Student: The target is a carrier domain-containing protein from Actinomycetes, possibly just one domain of it: MTDTSQPQARESIREFLGRHLSGYDIGDDENLFETGYVNSLFLLQLVVFVEETFGLEVEDGDLRRENFCSVSALTGFVAGKQAAAGAPPQP

The starting design is a 94-residue minibinder: SIPARRRELRRERRGLVKQLRAILRVDRPPHAAFMKTKGQLEAIRDSGVAPEEAQRAIDALEAEFGKFEDPLNVPAEALMDELERVNAAEAALN

Structure prediction before any mutation:
């Protein structure tokens, strides 16, 4: 069984975070805001990254640290928004 | 009343989110230059050519960038803290 949307989203998220966290191998469930290297301005950059990369709308009620606090949280948020919008065809 | 309070909190949240998104529209060339330089050094490190020297350059770049923290971070943190309070207040009404 293959879930191509979640592995691709997780990899894209890790790649984006890797560019920002230079040399730090963050765990999938490690809280980004507790590391000391991620701040509220970076959270806003994450929101833009998610909207542009996955074609999603982050609504006012979605802008909560628990949705963006880890690789796993981000992956789950993206998957949830994609499921709510219907499954678009994969290229 | 609870419905009126809930509407007030949702209006406040909308205003806070608009301000947060507006922060990202501010031109920040030093940050863009930092990200570009960091990405170039990371590519060198990952290529295997002198990876320890590349990592030391990345570490130095990050240390120097941290001394010149983006001035928009303070207002972003303040807005996020207020948004968290608004979200918690709305949750308490349920």
């Amino acid at each position: 069984m293959t879930d191509t949307s979640q592995p691709q989203a997780r990899e894209s998220i890790r790649e984006f975070l890797g560019r920002h966290l230079s040399g730090y191998d963050i765990g999938d469930d490690e809280n980004l805001f507790e590391t000391g290297y991620v701040n509220s301005l970076f959270l806003l950059q994450l929101v833009v990254f998610v909207e542009e990369t996955f074609g999603l709308e982050v609504e006012d009620g979605d802008l909560r640290r628990e949705n963006f606090c880890s690789v796993s949280a981000l992956t789950g948020f993206v998957a949830g928004k994609q499921a709510a919008a219907g499954a678009p065809p994969q290229p | 009343s609870i419905p009126a309070r809930r509407r007030e909190l949702r209006r406040e949240r909308r205003g806070l989110v608009k301000q947060l998104r507006a922060i990202l529209r501010v031109d920040r060339p030093p940050h863009a230059a930092f990200m570009k330089t960091k990405g170039q050094l990371e590519a060198i490190r990952d290529s295997g050519v002198a990876p320890e020297e590349a990592q030391r350059a990345i570490d130095a770049l990050e240390a120097e960038f941290g001394k010149f923290e983006d001035p928009l971070n303070v207002p972003a943190e303040a807005l996020m803290d207020e948004l968290e309070r608004v979200n918690a207040a709305e949750a308490a009404l349920n």

What is the site like?

Tutor: The target offers a hydrophobic patch of Leu41, Leu43, Leu44, Val48 and Leu63, bordered by polar Asn39, Ser40 and Gln45, acidic Glu51 and Asp60, and basic Arg64 and Arg65. The binder meets it with two helices. All structures here, and all verdicts on binding, are computed rather than measured.

Student: Following the swaps L20Q/E42S, how does the binder compare with the starting design?

Tutor: It is predicted to bind worse. In the binder's first helix, Leu20 rests against target Leu44, and Glu42 hydrogen-bonds to target Ser22. The variant has no reliable placement. Polar glutamine may suit the leucine patch poorly, or serine may be too short. The start remains our working design.

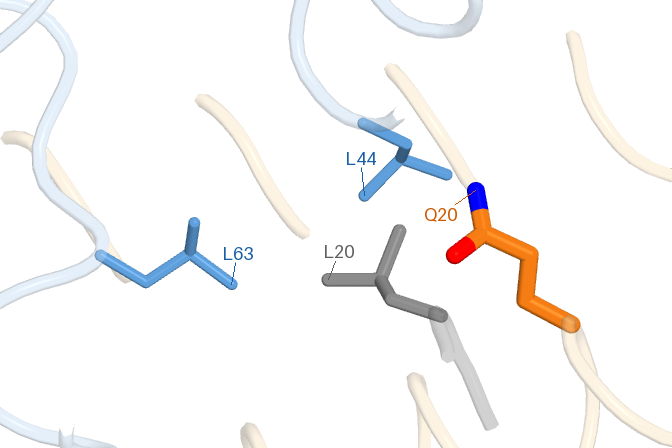
L20Q overlaid on the earlier pose near target Leu44 and Leu63, with the old side chain gray, the new one orange and target residues blue. Dashes in these pictures mark polar contacts in a single prediction; the text goes by what most predictions agree on, which may be fewer bonds.

Student: Should R13Q/E77S bind worse than the working design?

Tutor: Yes, the prediction is worse. Binder Arg13 lies against target Asp60, though close to the like-charged target Arg64, while binder Glu77 grazes target Asn39 and Ser40. Any relief from repulsion seems insufficient, but the variant's pose is too uncertain to say why.

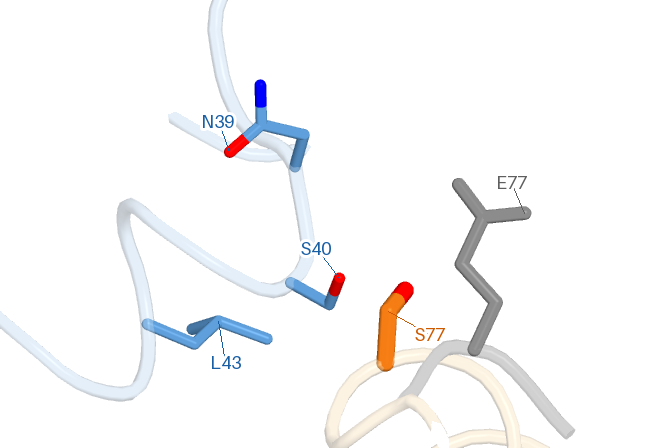
E77S beside target Asn39, Ser40 and Leu43.

Student: Is the interaction likely to be reinforced by R13Y/L24Y?

Tutor: No, it is predicted to be undermined. This step replaces the arginine beside target Asp60 and the leucine nestled among target Leu44, Gln45 and Val48. Bulky rings may fit poorly at either place, though no dependable pose shows it.

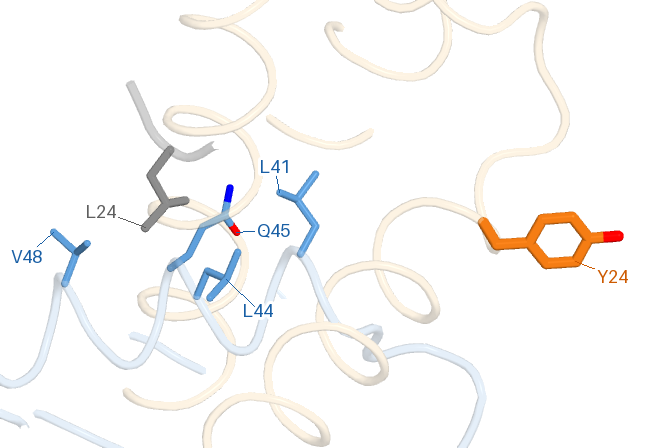
L24Y overlaid on the earlier pose, with target Leu41, Leu44, Gln45 and Val48.

Student: How does the binder compare after G15E/L24H?

Tutor: Predicted binding is worse, and the placement is unclear. Binder Gly15 has no lasting target contact, so I suspect the more polar histidine facing target Leu44 and Val48, but the swaps aren't separated.

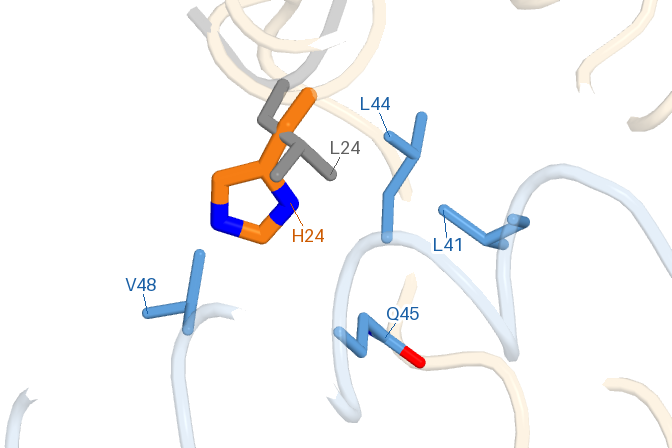
L24H with target Leu41, Leu44, Gln45 and Val48.

Student: Should we expect L24E/E84D to bind worse?

Tutor: No, it is expected to bind better, and it becomes the working design. Binder Glu24 gives up the leucine's contacts, while Asp84, in the second helix, keeps the salt bridge to target Arg65. The pose shifts: binder His31 meets target Asn39, binder Lys36 meets target Ser22, and binder Asn73 loses its hydrogen bond to target Asn39. The swapped residues' own contacts don't explain the gain, so the repositioning may.

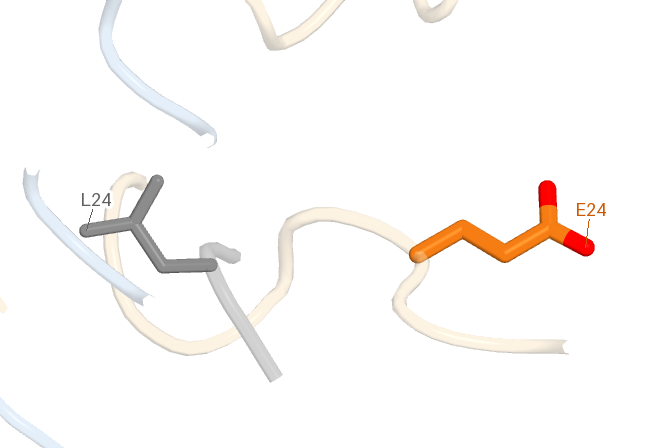
L24E with the old binder overlaid on the new pose and no target residue near enough to draw.

Student: Is E24S/M80A likely to strengthen the interaction?

Tutor: No, it is predicted to weaken it greatly, leaving no trustworthy pose. Binder Glu24 has no steady partner here, but Met80 lies against target Leu43 and Arg65. Trimming that long hydrophobic side chain to alanine plausibly leaves a hollow.

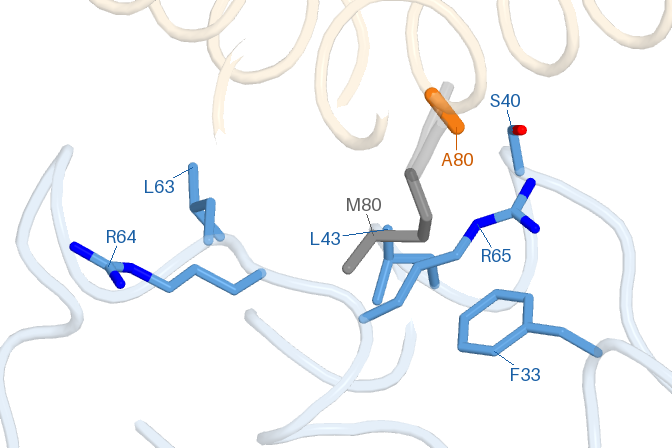
M80A among target Phe33, Ser40, Leu43, Leu63, Arg64 and Arg65.

Student: Where does L20W/D81E leave the binder?

Tutor: With worse predicted binding. Binder Leu20 contacts target Leu44, and binder Asp81 pairs with target Arg65. Glutamate preserves the charge, making tryptophan's bulk the likelier problem, although the variant can't be placed with confidence.

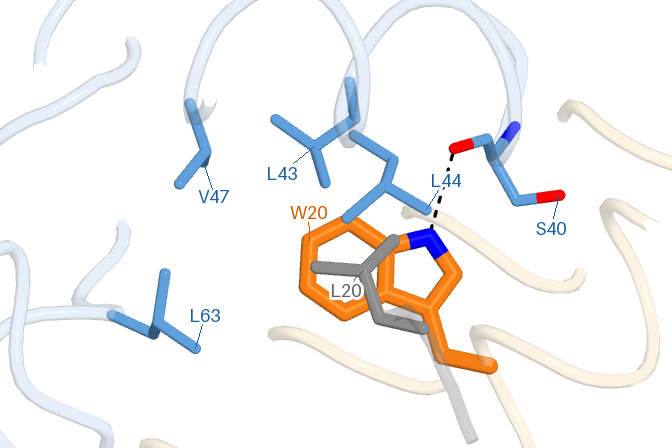
L20W near target Ser40, Leu43, Leu44, Val47 and Leu63.

Student: Should I23Y/D27H bind worse than the working design?

Tutor: No, it is predicted to bind far better, and both swaps carry forward. Binder Asp27 had no steady partner, whereas His27 leans on target Leu41 and hydrogen-bonds to Gln45. Binder Tyr23 only brushes target Leu41, giving up isoleucine's contact with Leu44. The pose shifts too: binder Glu24 reaches target Val48, and binder His31 and Lys38 hydrogen-bond to target Gln45 and Ser22, respectively. Histidine's polar ring may suit this boundary between oily and polar surface.

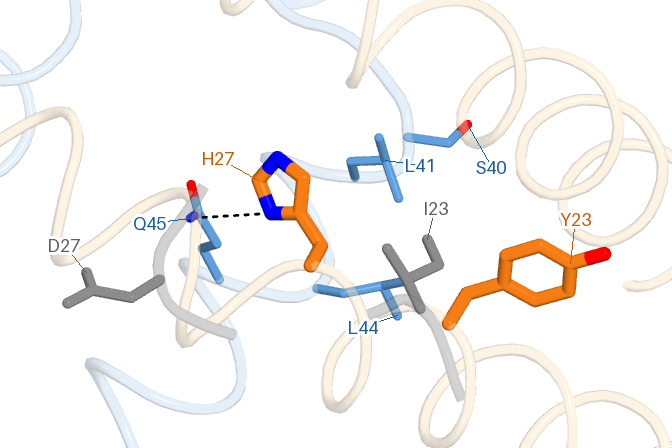
I23Y/D27H with target Ser40, Leu41, Leu44 and Gln45.

Student: Is R13E/R21E likely to reinforce binding?

Tutor: No, computed binding falls sharply, with no reliable pose. Binder Arg13 touches target Asp60 and Gly61, while binder Arg21 forms a salt bridge with target Glu51 and hydrogen-bonds to the backbone of target Val58. Reversing both charges probably sets acid against acid.

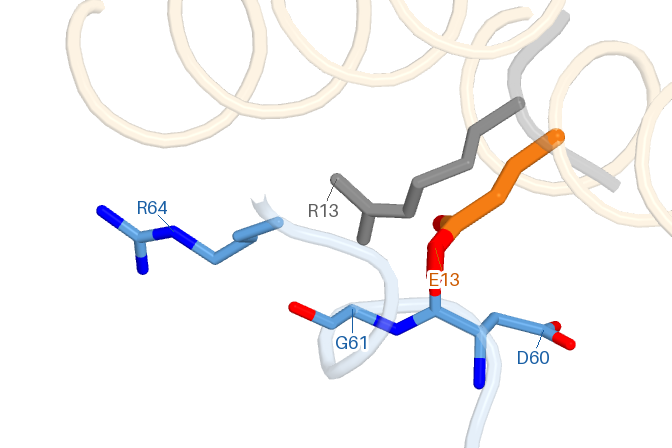
R13E beside target Asp60, Gly61 and Arg64.

Student: How does R21E/L72M compare?

Tutor: It is predicted to bind far worse, and its placement is uncertain. The arginine serving target Glu51 is again reversed, which hints at a shared cause. But binder Leu72 sits against target Leu41, so methionine there may also cost something.

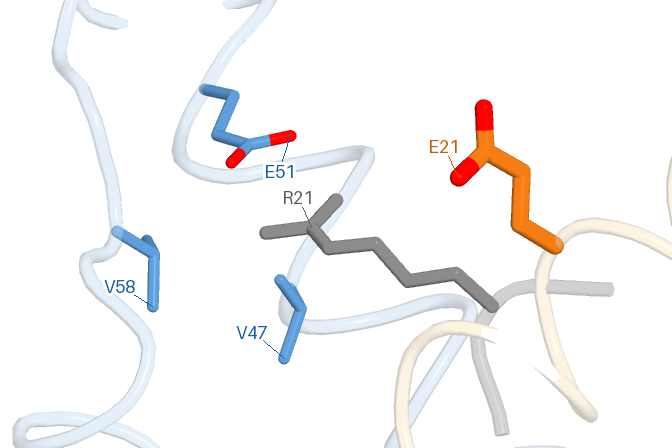
R21E overlaid on the earlier pose, with target Val47, Glu51 and Val58.

Student: Should L72T/N73Q bind worse?

Tutor: Yes, far worse by prediction. Both original residues touch target Leu41, and binder Asn73 also meets target Asn39 and hydrogen-bonds to the backbone of target Ser40. Without a dependable new pose, I can only infer that threonine offers too little hydrophobic surface or that glutamine overshoots the bond.

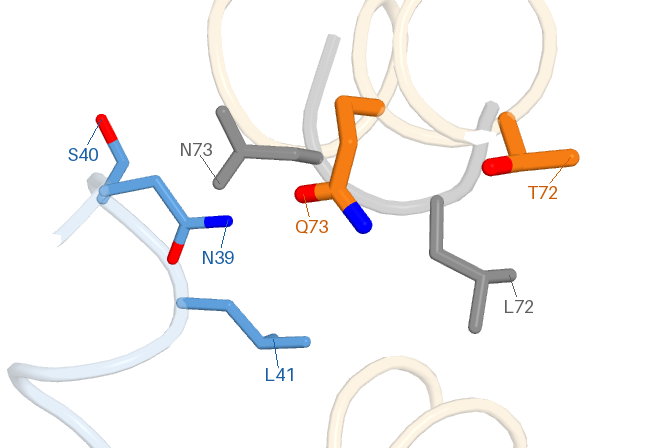
L72T/N73Q with target Asn39, Ser40 and Leu41.

Student: Is the interaction likely to be reinforced by M35E/P71K?

Tutor: Yes, that is the prediction, and this becomes the working design. Binder Met35 only skims target Arg19, and neither Pro71 nor either new residue holds a target contact. Binder His27 now rests against target Gln45, but the hydrogen bonds from binder His27, His31 and Lys38 disappear. The contacts don't explain the gain; removing a proline might steady the second helix.

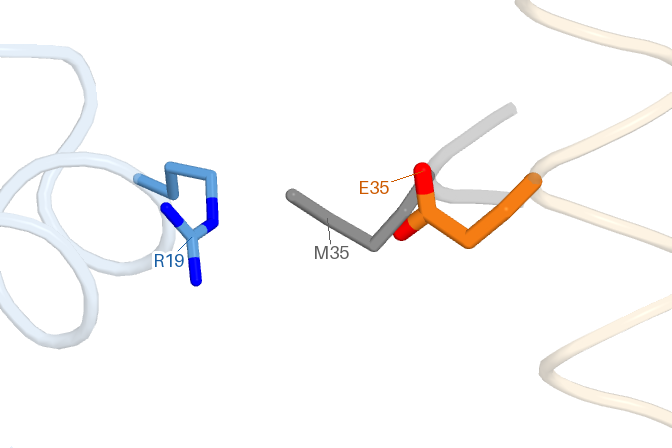
M35E near target Arg19.

Student: Following H27R/D84E, how does the binder compare?

Tutor: Its modelled binding is worse. Binder Arg27 keeps histidine's contacts with target Leu41 and Gln45 and adds a hydrogen bond to the latter. Binder Glu84 retains the salt bridge to target Arg65, and binder Asp81 gains one. Binder Glu69 leaves target Leu41, which may matter, but added polar contacts clearly don't guarantee improvement.

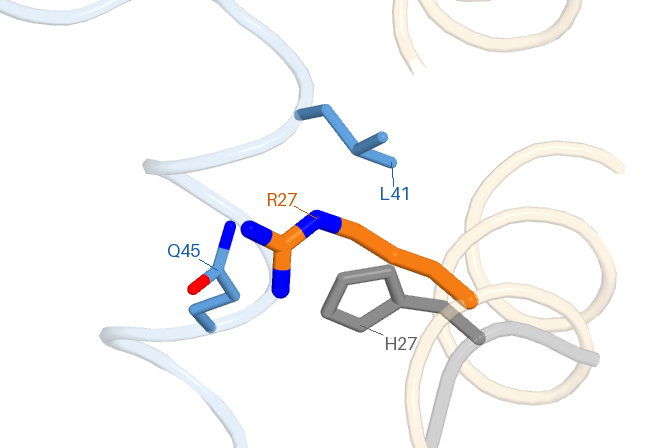
H27R with target Leu41 and Gln45.

Student: Should L20F/D81N bind worse than the working design?

Tutor: No, it is expected to bind about the same, so the working design stays. Binder Phe20 reaches target Ser40 and Leu43 as well as Leu44, and binder Asn81 hydrogen-bonds to target Arg65, which the aspartate only grazed. Binder Leu83 loses target Leu63, perhaps offsetting those gains.

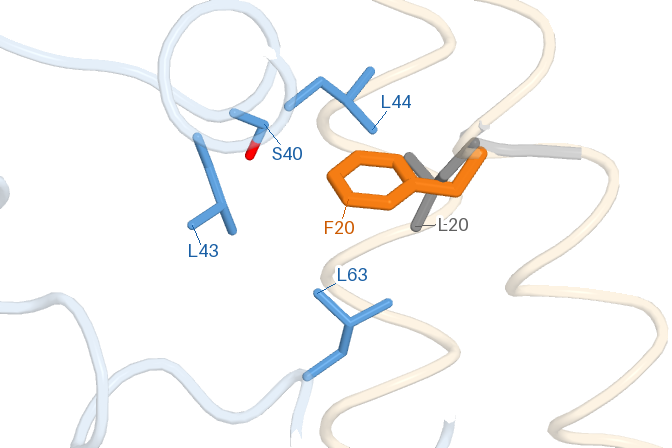
L20F among target Ser40, Leu43, Leu44 and Leu63.

Student: Is R14I/L72G likely to strengthen the interaction?

Tutor: No, a large loss is predicted, with no convincing pose. Binder Arg14 hardly reaches target Asp60, whereas binder Leu72 contacts target Leu41. Glycine removes that side chain and tends to loosen helices, making it the stronger suspect.

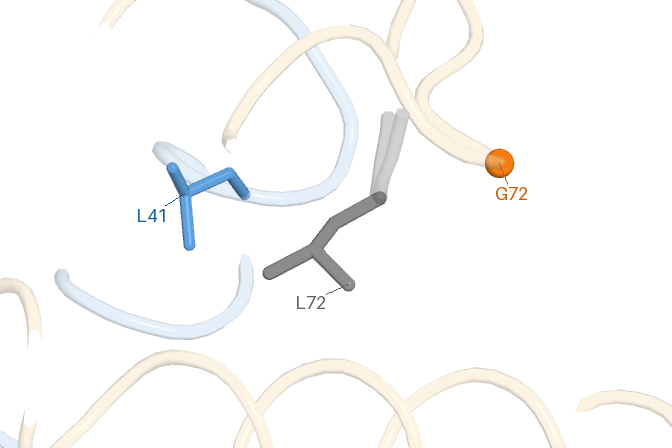
L72G beside target Leu41.

Student: How does A33P/D84E compare?

Tutor: It is predicted to bind worse. Binder position 33 has no steady target contact either way, and Glu84 still pairs with target Arg65. Yet binder Glu24 loses target Val48, and binder His27 loses target Leu41 and Gln45, while binder Tyr23 and Pro29 settle against that leucine. The new proline may distort the first helix.

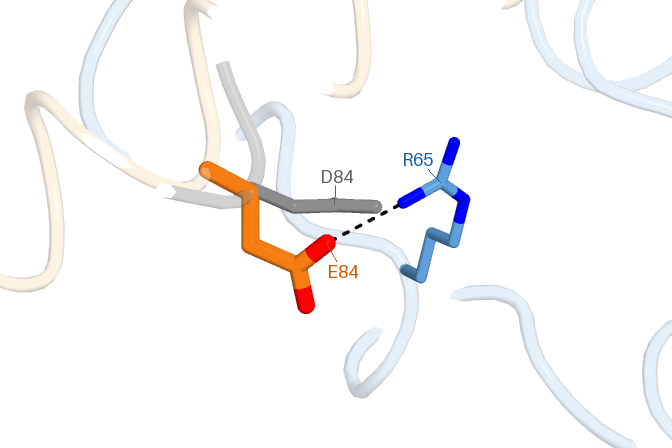
D84E with target Arg65.

Student: Should L20W/H31T bind worse?

Tutor: Yes, the prediction is far worse. Binder Trp20 spreads from target Leu44 onto Leu43 and Leu63, and binder Thr31 drops histidine's faint touch on target Gln45. Binder Glu24 and His27 lose the same contacts as in the previous step. Tryptophan may wedge that stretch away, though neither step containing it tests it alone.

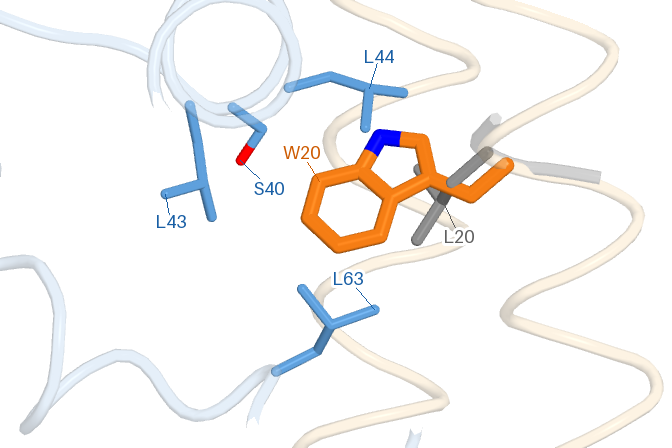
L20W among target Ser40, Leu43, Leu44 and Leu63.

Student: Is Y23I/D84E likely to reinforce the interaction?

Tutor: Yes, predicted binding improves, and both reversions are kept. Binder Ile23 regains target Leu44, where tyrosine merely brushed target Leu41. Binder Glu84 hydrogen-bonds to the backbone of target Arg65 in place of the salt bridge, and binder Glu77 and Asp81 now pair with that arginine. Binder Asn87 loses a hydrogen bond to the backbone of target Leu63. Since D84E also appears in two losing steps, isoleucine or the combination may be responsible.

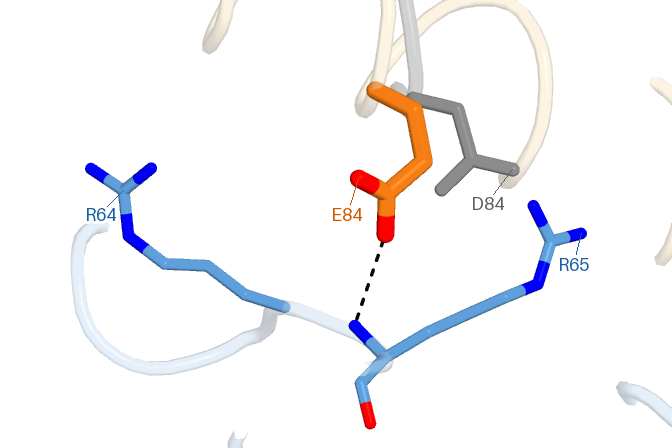
D84E with target Arg64 and Arg65.

Student: Following E24W/H27L, how does the binder compare?

Tutor: It is predicted to bind far worse. Binder Glu24 touches target Leu44 and Val48, but tryptophan keeps only Leu44. Binder His27 meets target Leu41 and Gln45, but leucine scarcely reaches Leu41. More hydrophobic side chains apparently can't make up for poorer fit.

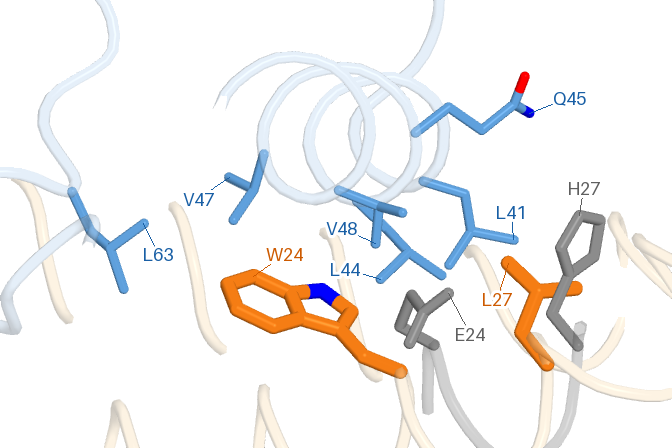
E24W/H27L with target Leu41, Leu44, Gln45, Val47, Val48 and Leu63.

Student: Which design comes out best overall?

Tutor: The one left by Y23I/D84E: SIPARRRELRRERRGLVKQLRAIERVHRPPHAAFEKTKGQLEAIRDSGVAPEEAQRAIDALEAEFGKFEDKLNVPAEALMDELERVNAAEAALN

It differs from the start by L24E/D27H/M35E/P71K and is predicted to bind far better, with a confidently modelled interface.

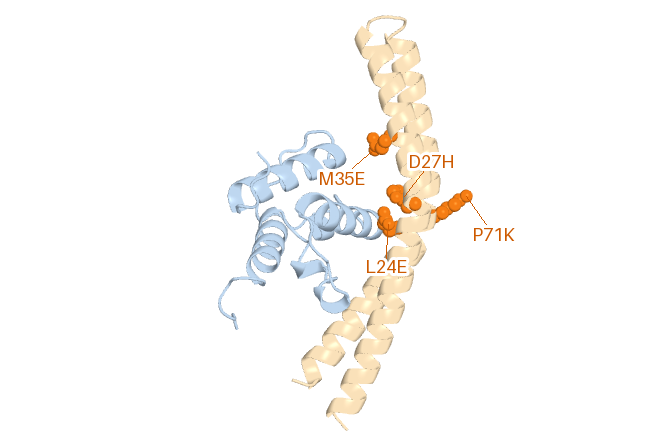
The final complex, with the target pale blue, the binder pale orange and side chains that differ from the start as orange spheres.

Student: So what does this target want from a binder?

Tutor: The swaps come in pairs, so individual preferences are inferences. The predictions favor moderately sized hydrophobic side chains over the target's leucines: binder Leu20 and Ile23 on Leu44, binder Leu72 on Leu41, binder Met80 on Leu43, and binder Val17 and Leu83 on Leu63. Phenylalanine seems tolerated at binder position 20.

Around that core, they favor binder Glu24 alongside target Leu44 and Val48, binder His27 at target Leu41 and Gln45, and binder Asn73 bonding to the backbone of target Ser40 and Leu41. Charges are best matched, with binder Arg13, Arg21 and Arg28 facing target Asp60, Glu51 and Glu52, and binder Glu77, Asp81 and Glu84 around target Arg65.

On the binder, they disfavor making Arg13 and Arg21 acidic, shrinking Leu72 or Met80, adding proline within a helix, and placing tryptophan at position 20 or aromatic rings at 24.